The target is an HTH araC/xylS-type domain-containing protein from Virgibacillus, possibly a single domain of it: MSKDQASTEWEAAVEKVLDYIHHHLDSPIALSDLAAIASYSPYHLTIIFNKVTGISPFYYIFAVRIQTPRRYC

The starting binder is an antibody Fv: VH: EVQLVESGGGLVQPGGSLRLSCAASGFTISSYSFHWVRQAPGKGLEWVSAIMRVRGQIYYADSVKGRFTISRDNSKNTLYLQMNSLRAEDTAVYYCARLIYDRGHPSSFLDVWGQGTLVTVSS VL: DIQMTQSPSSLSASVGDRVTITCQASQDIGSSLNWYQQKPGKAPKLLIYDAKILHTGVPSRFSGSGSGTDFTFTISSLQPEDIATYYCQQDLTVPLTFGQGTKVEIK

Co-folded model of the target and the binder:
């Protein structure tokens, strides 16, 4: 197998945000919190999050919560 | 050499089913995101489905939701597109393509495409 | 969904001419725009990503510019091998969307 692509710095920042989202599905999550975790502005976080996951942070959180019932009110 | 090869296309009647394969060589499919893109004869490019490397997120175009299923088999280094309830408007050449990220910019693009496999849905 | 409107739908030009194709996004996509070339019977080939960055091996006569909603693709001096259909594509969010394509021909 040839060498596979290594993670970029901005890709790694999105992975930290994803870990936070999945550990906090039972409580409100603000875009500003995610931006702070990634050390990006809310605008740039949204761009890189879309590139990595395919959708916005808002739609991602919504989708995951539908898939994980009974963890929050 | 990095390569994607689609197979499984053919002639099928409306309401029928077909499974497309996309075999990868020269790289490991679990390390990348992939997209299916189709092109009806004489028409433009239409996005169909994606499977993302991060958390295995899967997405579909509205026109195929509930009828098509994207999947991967890492042991065979192969992606699949299961197509059910096929319609005449699904007639197209189907491409699989690999998504890659640029290290210097928050950018992505489809860098490796297969040669495509033709699906014809006709009575 | 983000719609991509490309123009013109076709054009004819002479060898050596400057060719310009435009692409408009229905909302702000920043620089998240790619340009592909497709020759008959072949898969699309990436030329430009991030609105203006040439992919490896792409001749310097190809260029891209723009940000936000308005984008331009230029061939500075058209060559016979540039006969193809060209597509813009936004890569910001799924569903990924393509322009309708521009067929470029030699007079």
């Amino acid at each position: 197998m040839s060498k596979d692509q290594a993670s970029t710095e901005w890709e790694a920042a999105v992975e930290k945000v994803l870990d936070y989202i999945h550990h906090h599905l039972d409580s409100p999550i603000a875009l500003s919190d995610l931006a702070a975790i990634a050390s990006y502005s809310p605008y740039h976080l949204t761009i890189i999050f879309n590139k990595v996951t395919g959708i916005s942070p808002f739609y991602y959180i919504f989708a995951v919560r539908i898939q994980t019932p009974r963890r929050y009110c | 050499e990095v390569q994607l090869v689609e197979s499984g296309g053919g002639l099928v009647q409306p309401g029928g089913s077909l499974r497309l394969s996309c075999a990868a060589s020269g790289f490991t499919i679990s390390s990348y995101s992939f997209h299916w893109v189709r092109q009806a004869p004489g028409k433009g490019l239409e996005w169909v489905s994606a499977i993302m490397r991060v958390r295995g997120q899967i997405y579909y175009a509205d026109s195929v939701k509930g009828r098509f299923t994207i999947s991967r088999d890492n042991s065979k280094n192969t992606l699949y597109l299961q197509m059910n309830s096929l319609r005449a408007e699904d007639t197209a050449v189907y491409y699989c393509a690999r998504l890659i990220y640029d290290r210097g910019h928050p950018s992505s693009f489809l860098d490796v495409w297969g040669q495509g496999t033709l699906v014809t849905v006709s009575s | 969904d983000i719609q991509m409107t490309q123009s013109p739908s076709s054009l004819s030009a002479s060898v050596g001419d400057r060719v310009t194709i435009t692409c408009q996004a229905s909302q702000d996509i920043g620089s998240s725009l790619n340009w592909y070339q497709q020759k008959p019977g072949k898969a699309p080939k990436l030329l430009i990503y991030d609105a203006k960055i040439l992919h490896t091996g792409v001749p310097s006569r190809f260029s891209g510019s723009g940000s936000g909603t308005d984008f331009t693709f230029t061939i500075s001096s058209l060559q016979p091998e540039d006969i193809a259909t060209y597509y813009c594509q936004q890569d910001l969010t799924v569903p990924l969307t393509f322009g309708q394509g521009t067929k470029v021909e030699i007079k």

The site spans the target's N-terminal loop, a helical face bearing Trp10, Glu11 and Asp19, and a second helical stretch that runs through Lys51 into a loop at Gly54. The heavy chain covers most of it, while the light chain meets the region around target Lys51. Numbering is sequential along each chain. All structures and binding outcomes here are computed, and none is measured. Each design is compared with the reference, the best design up to that point.

The first design changes light-chain threonine 93, which hydrogen-bonds to the backbone of target Gly54, to isoleucine. It is flagged as probably binding more loosely than the reference. Isoleucine has no hydroxyl and only grazes target Asn50 and Gly54, and light-chain Leu92 loses its backbone hydrogen bond to Asn50. These polar losses are the likely cause.

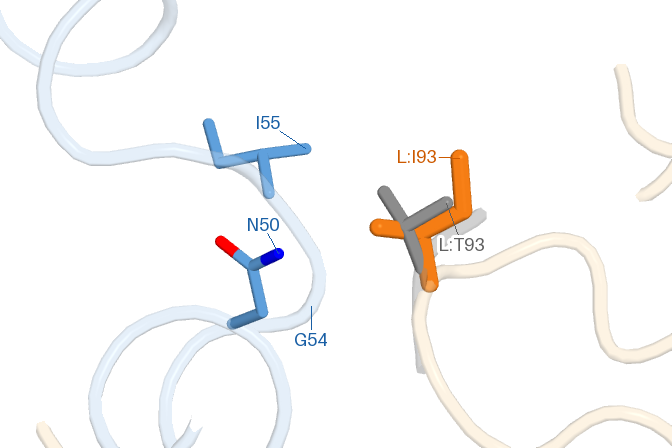
Light-chain threonine 93 to isoleucine beside target Asn50, Gly54 and Ile55, with the old side chain gray, the new one orange and the target blue. The close-ups each come from a single predicted structure, whose polar contacts are dashed; the text goes by what most predictions agree on, which may be fewer bonds.

The next design changes heavy-chain isoleucine 100, which touches target Gln5, to valine, and heavy-chain arginine 103, which lies against target Ala6 and Thr8, to glutamate. Next to the reference, it is predicted to bind better, and both mutations are carried forward. Val100 makes little contact, whereas Glu103 packs against target Trp10 and hydrogen-bonds to its backbone, despite the like charge of target Glu9 nearby. Heavy-chain Tyr101 also gains a hydrogen bond to target Glu11. These bonds may explain the gain, but neither mutation is tested alone.

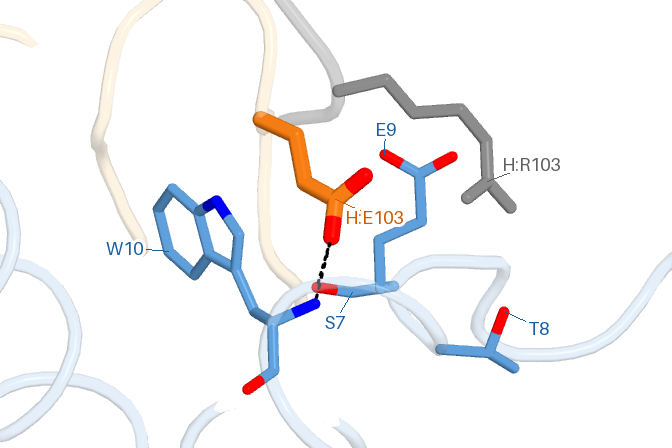
Heavy-chain arginine 103 to glutamate near target Ser7, Thr8, Glu9 and Trp10, with the old binder laid onto the new pose.

Heavy-chain proline 106 to isoleucine, at a contact with target Trp10, is then paired with light-chain threonine 93 to isoleucine, at the Gly54 hydrogen bond. This mutant should bind about as the reference does, and it is not kept. Ile106 reaches target Ile47 as well as Trp10, while the bonds to Gly54 and Asn50 disappear again. Added hydrophobic contact may offset the polar loss.

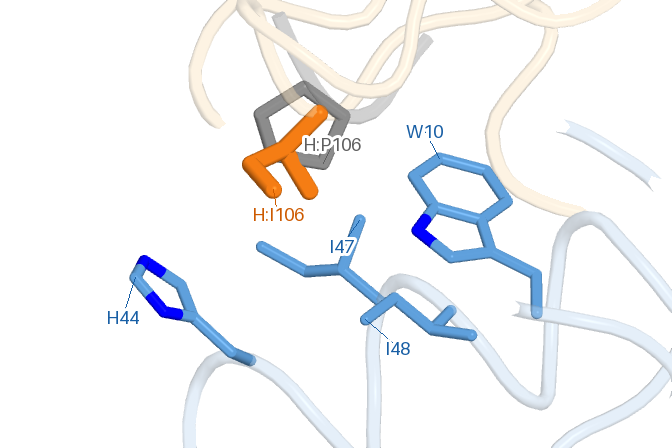
Heavy-chain proline 106 to isoleucine beside target Trp10, His44, Ile47 and Ile48.

Another design changes heavy-chain tyrosine 59 to methionine. The tyrosine hydrogen-bonds to the backbone of target Thr53 and rests against Thr53 and Ile55. Predicted binding is sharply down. Methionine touches only target Gly54, and the hydrogen bonds to target Glu11 and Asn50 also go. A flexible chain with no hydrogen-bond donor probably cannot replace the polar ring.

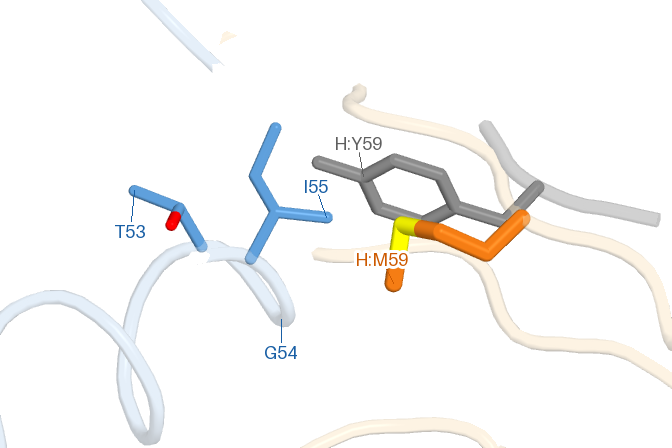
Heavy-chain tyrosine 59 to methionine beside target Thr53, Gly54 and Ile55.

Light-chain threonine 93 to isoleucine returns on its own, at the same Gly54 contact in the updated reference. Computationally, it looks like a downgrade. Isoleucine packs against target Asn50, but the hydrogen bonds to Gly54 and Asn50 are both lost. This supports the inference that heavy-chain Ile106 compensated in the earlier pair.

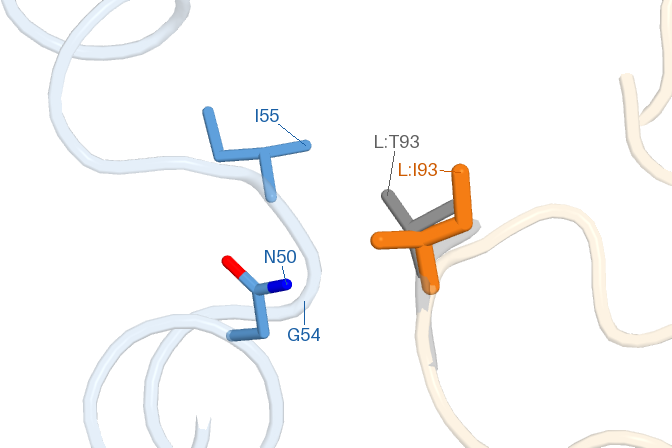
Light-chain threonine 93 to isoleucine beside target Asn50, Gly54 and Ile55.

Heavy-chain serine 108 to glycine is combined with light-chain serine 32 to arginine. The first serine packs against target Lys51 and the second hydrogen-bonds to it. The prediction is a large loss of affinity. No reliable pose emerges, so the new contacts are unknown. Arginine might crowd and repel the lysine, though the glycine could also contribute.

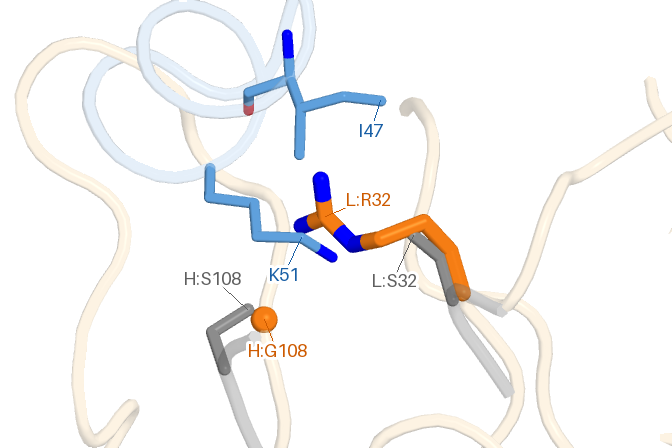
Light-chain serine 32 to arginine and heavy-chain serine 108 to glycine near target Ile47 and Lys51, with the variant laid onto the earlier pose.

The following design changes heavy-chain arginine 53, salt-bridged to target Glu11, to tyrosine, and light-chain leucine 92, which touches and hydrogen-bonds to target Asn50, to aspartate. It is flagged as probably far looser than the reference. The model cannot place this binder with confidence. Tyrosine cannot form the salt bridge and aspartate gives up a nonpolar side chain, so either could be responsible.

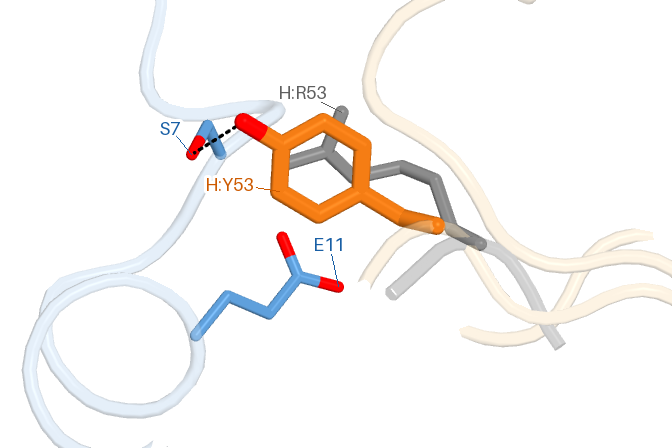
Heavy-chain arginine 53 to tyrosine near target Ser7 and Glu11.

Heavy-chain serine 31, which touches target Asp4, is changed to lysine. Next to the reference, the variant is predicted to bind about equally well, and it is set aside. Lysine lies against Asp4 without forming a salt bridge, which may be why the opposite charge adds nothing.

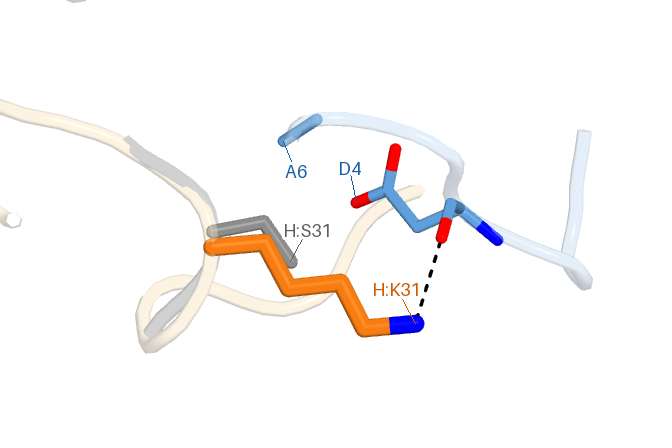
Heavy-chain serine 31 to lysine beside target Asp4 and Ala6.

Heavy-chain aspartate 102, in only marginal contact with target Trp10, is changed to phenylalanine. The mutant should bind less avidly than the reference. The ring meets target Lys3, but heavy-chain Glu103 loses its hold on Trp10 and heavy-chain Ser108 leaves target Lys51. The substitution seems to disturb neighboring contacts in CDR-H3.

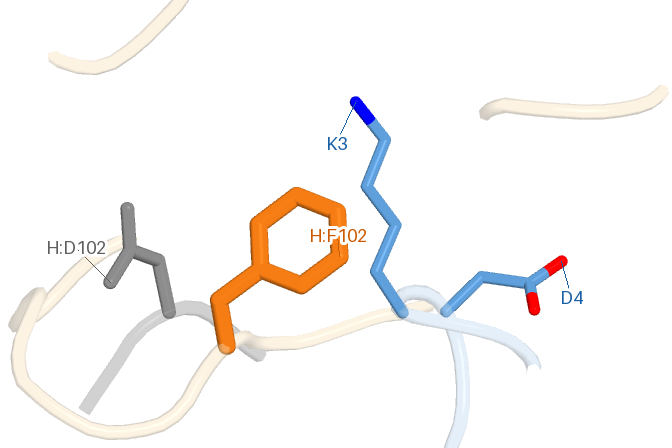
Heavy-chain aspartate 102 to phenylalanine beside target Lys3 and Asp4.

Heavy-chain tyrosine 59 to histidine, at the contact with target Thr53 and Ile55, is tested with heavy-chain proline 106 to isoleucine, at target Trp10. Predicted binding is up, and this design becomes the reference. Unlike methionine, histidine keeps the Thr53 backbone hydrogen bond and the Ile55 contact. Ile106 lies against target Trp10, Ile47 and Ile48, a hydrophobic patch suited to a branched aliphatic chain. That packing plausibly helps, although the histidine's share is unresolved.

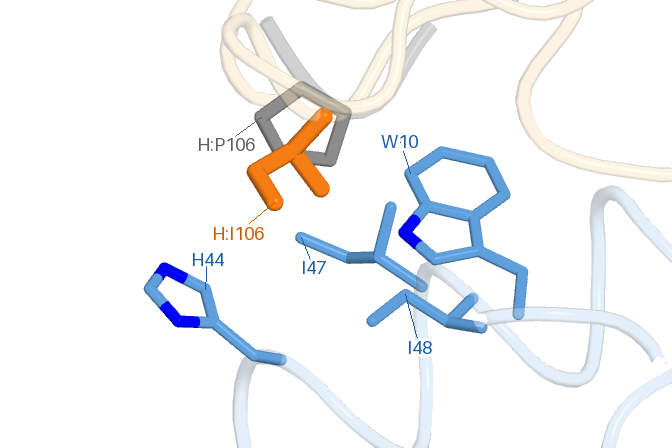
Heavy-chain proline 106 to isoleucine beside target Trp10, His44, Ile47 and Ile48.

Heavy-chain arginine 53 to glutamine comes next, with heavy-chain tyrosine 101 to leucine. The arginine pairs with target Glu11, and the tyrosine packs against target Trp10, Glu11 and Val52 while its backbone bonds to Gln5. In the model, this looks like a major downgrade. Both new residues still touch Glu11, but the salt bridge and the Gln5 bond are gone, and either loss may matter.

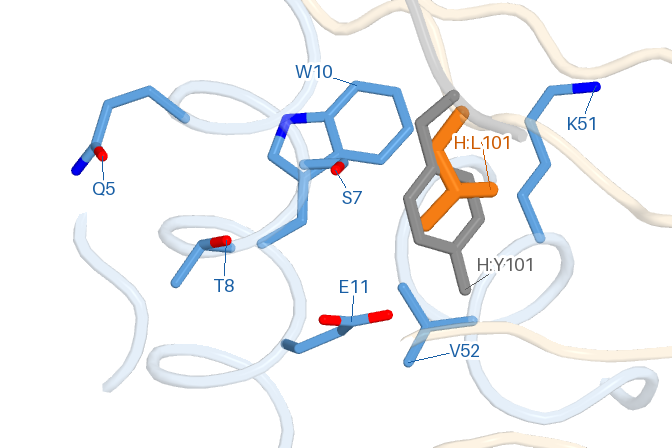
Heavy-chain tyrosine 101 to leucine among target Gln5, Ser7, Thr8, Trp10, Glu11, Lys51 and Val52.

A further design changes heavy-chain serine 31, now scarcely reaching target Gln5, to valine, and heavy-chain tyrosine 101, lying between target Trp10 and Val52, to glycine. A large drop in affinity is expected. Val31 only brushes target Ala6, and Gly101 only brushes target Lys3 and Asp4. Removing the ring is the likelier cause, though it is not isolated.

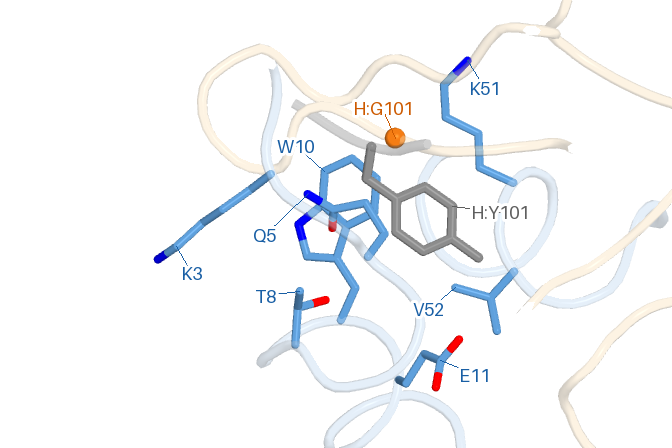
Heavy-chain tyrosine 101 to glycine among target Lys3, Gln5, Thr8, Trp10, Glu11, Lys51 and Val52.

Heavy-chain tyrosine 101 to serine, at the same Trp10 and Val52 contacts, is paired with heavy-chain serine 108 to isoleucine, beside target Lys51. The pair is flagged as probably much looser than the reference. Ser101 retains only Trp10. Ile108 still touches Lys51, but light-chain Asp91 loses its backbone bond to that lysine. The shared pattern suggests that smaller residues cannot fill the tyrosine's place, although each comes with a second mutation.

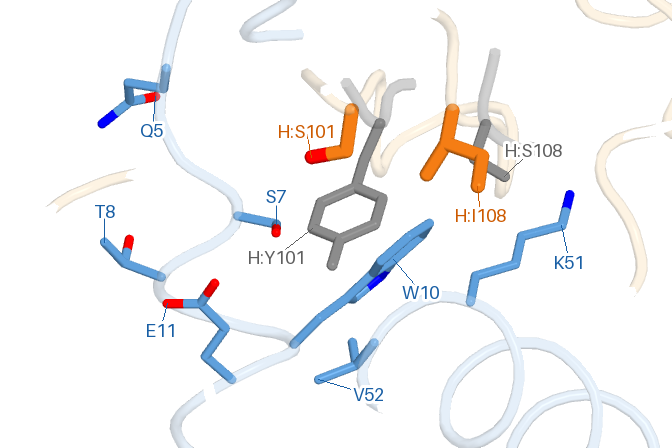
Heavy-chain tyrosine 101 to serine and serine 108 to isoleucine among target Gln5, Ser7, Thr8, Trp10, Glu11, Lys51 and Val52.

Heavy-chain glutamine 57, which rests against target Tyr60, is changed to leucine. Next to the reference, the variant is predicted to bind better, and it is carried forward. Leucine keeps the Tyr60 contact and adds target Thr53. A nonpolar side chain probably suits the aromatic ring and threonine methyl group better than an amide does.

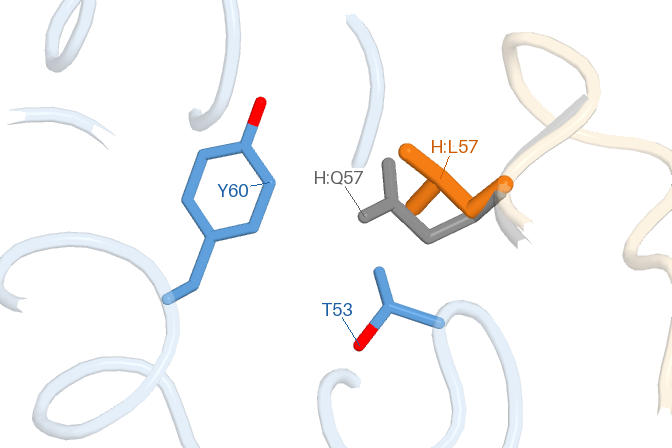
Heavy-chain glutamine 57 to leucine beside target Thr53 and Tyr60.

Heavy-chain serine 108, now hydrogen-bonded to target Lys51, is changed to threonine, together with light-chain threonine 93 to isoleucine at the Gly54 bond. This mutant should bind much as the reference does, and it is not adopted. Both hydrogen bonds go, while Thr108 packs against Lys51 and Ile93 against target Ile55. The Asn50 bond survives this time, which may soften the cost of Ile93.

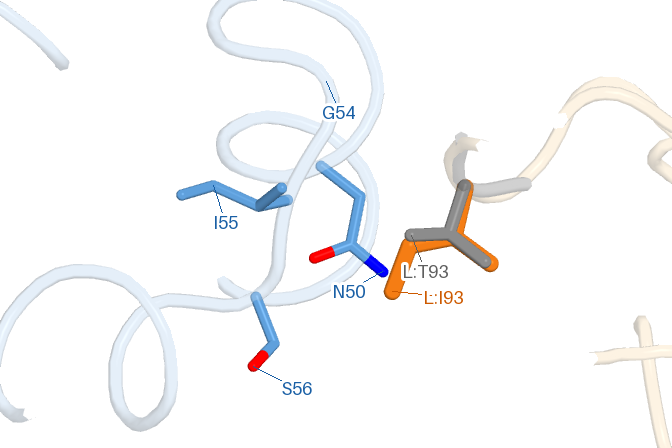
Light-chain threonine 93 to isoleucine beside target Asn50, Gly54, Ile55 and Ser56.

Heavy-chain serine 108 to threonine, at target Lys51, is also paired with light-chain valine 94 to leucine. The valine touches target Gly54 and shares a backbone hydrogen bond with it. Predicted binding is flat, so the reference stands. Both new residues keep their packing but lose the hydrogen bonds, and the contacts do not explain why this costs so little.

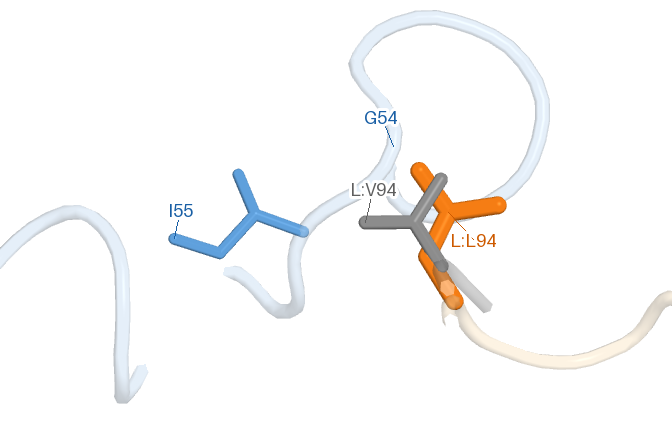
Light-chain valine 94 to leucine beside target Gly54 and Ile55.

The best design overall carries heavy-chain Leu57, His59, Val100, Glu103 and Ile106, with the light chain unchanged. It has a confidently modelled interface and is predicted to bind far better than the starting Fv: VH: EVQLVESGGGLVQPGGSLRLSCAASGFTISSYSFHWVRQAPGKGLEWVSAIMRVRGLIHYADSVKGRFTISRDNSKNTLYLQMNSLRAEDTAVYYCARLVYDEGHISSFLDVWGQGTLVTVSS VL: DIQMTQSPSSLSASVGDRVTITCQASQDIGSSLNWYQQKPGKAPKLLIYDAKILHTGVPSRFSGSGSGTDFTFTISSLQPEDIATYYCQQDLTVPLTFGQGTKVEIK

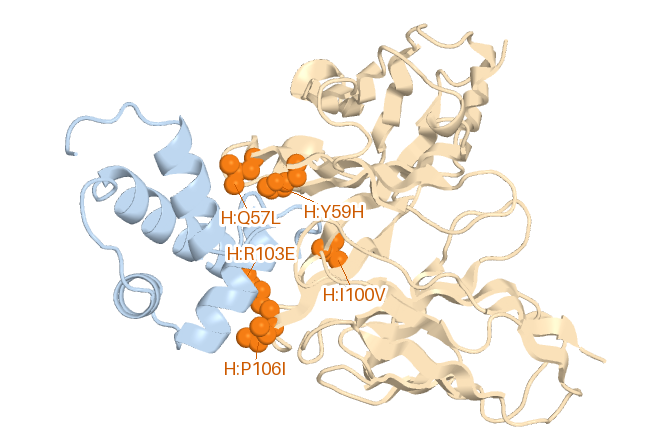
The whole final complex, with the target pale blue, the binder pale orange and side chains that differ from the start as orange spheres.

The predictions favor a binder that surrounds target Trp10 from CDR-H3, with tyrosine at heavy-chain 101, a branched hydrophobic residue at 106 reaching target Ile47, and a hydrogen-bond acceptor such as glutamate at 103. In CDR-H2, they favor leucine at 57 against target Thr53 and Tyr60, and a ring at 59 that can hydrogen-bond to the Thr53 backbone. Heavy-chain Arg53 and Arg55 complement target Glu11, Glu15 and Asp19, although Arg55 is never varied. Target Lys51 is held by small polar or acidic partners, namely heavy-chain Ser108 and light-chain Ser32 and Asp91, and light-chain Thr93 supplies a hydroxyl for the target Gly54 backbone.

Single mutations argue against methionine at heavy-chain 59, phenylalanine at heavy-chain 102 and isoleucine at light-chain 93. Paired mutations argue, less directly, against shrinking heavy-chain Tyr101, removing the charge of heavy-chain Arg53, or placing arginine next to target Lys51.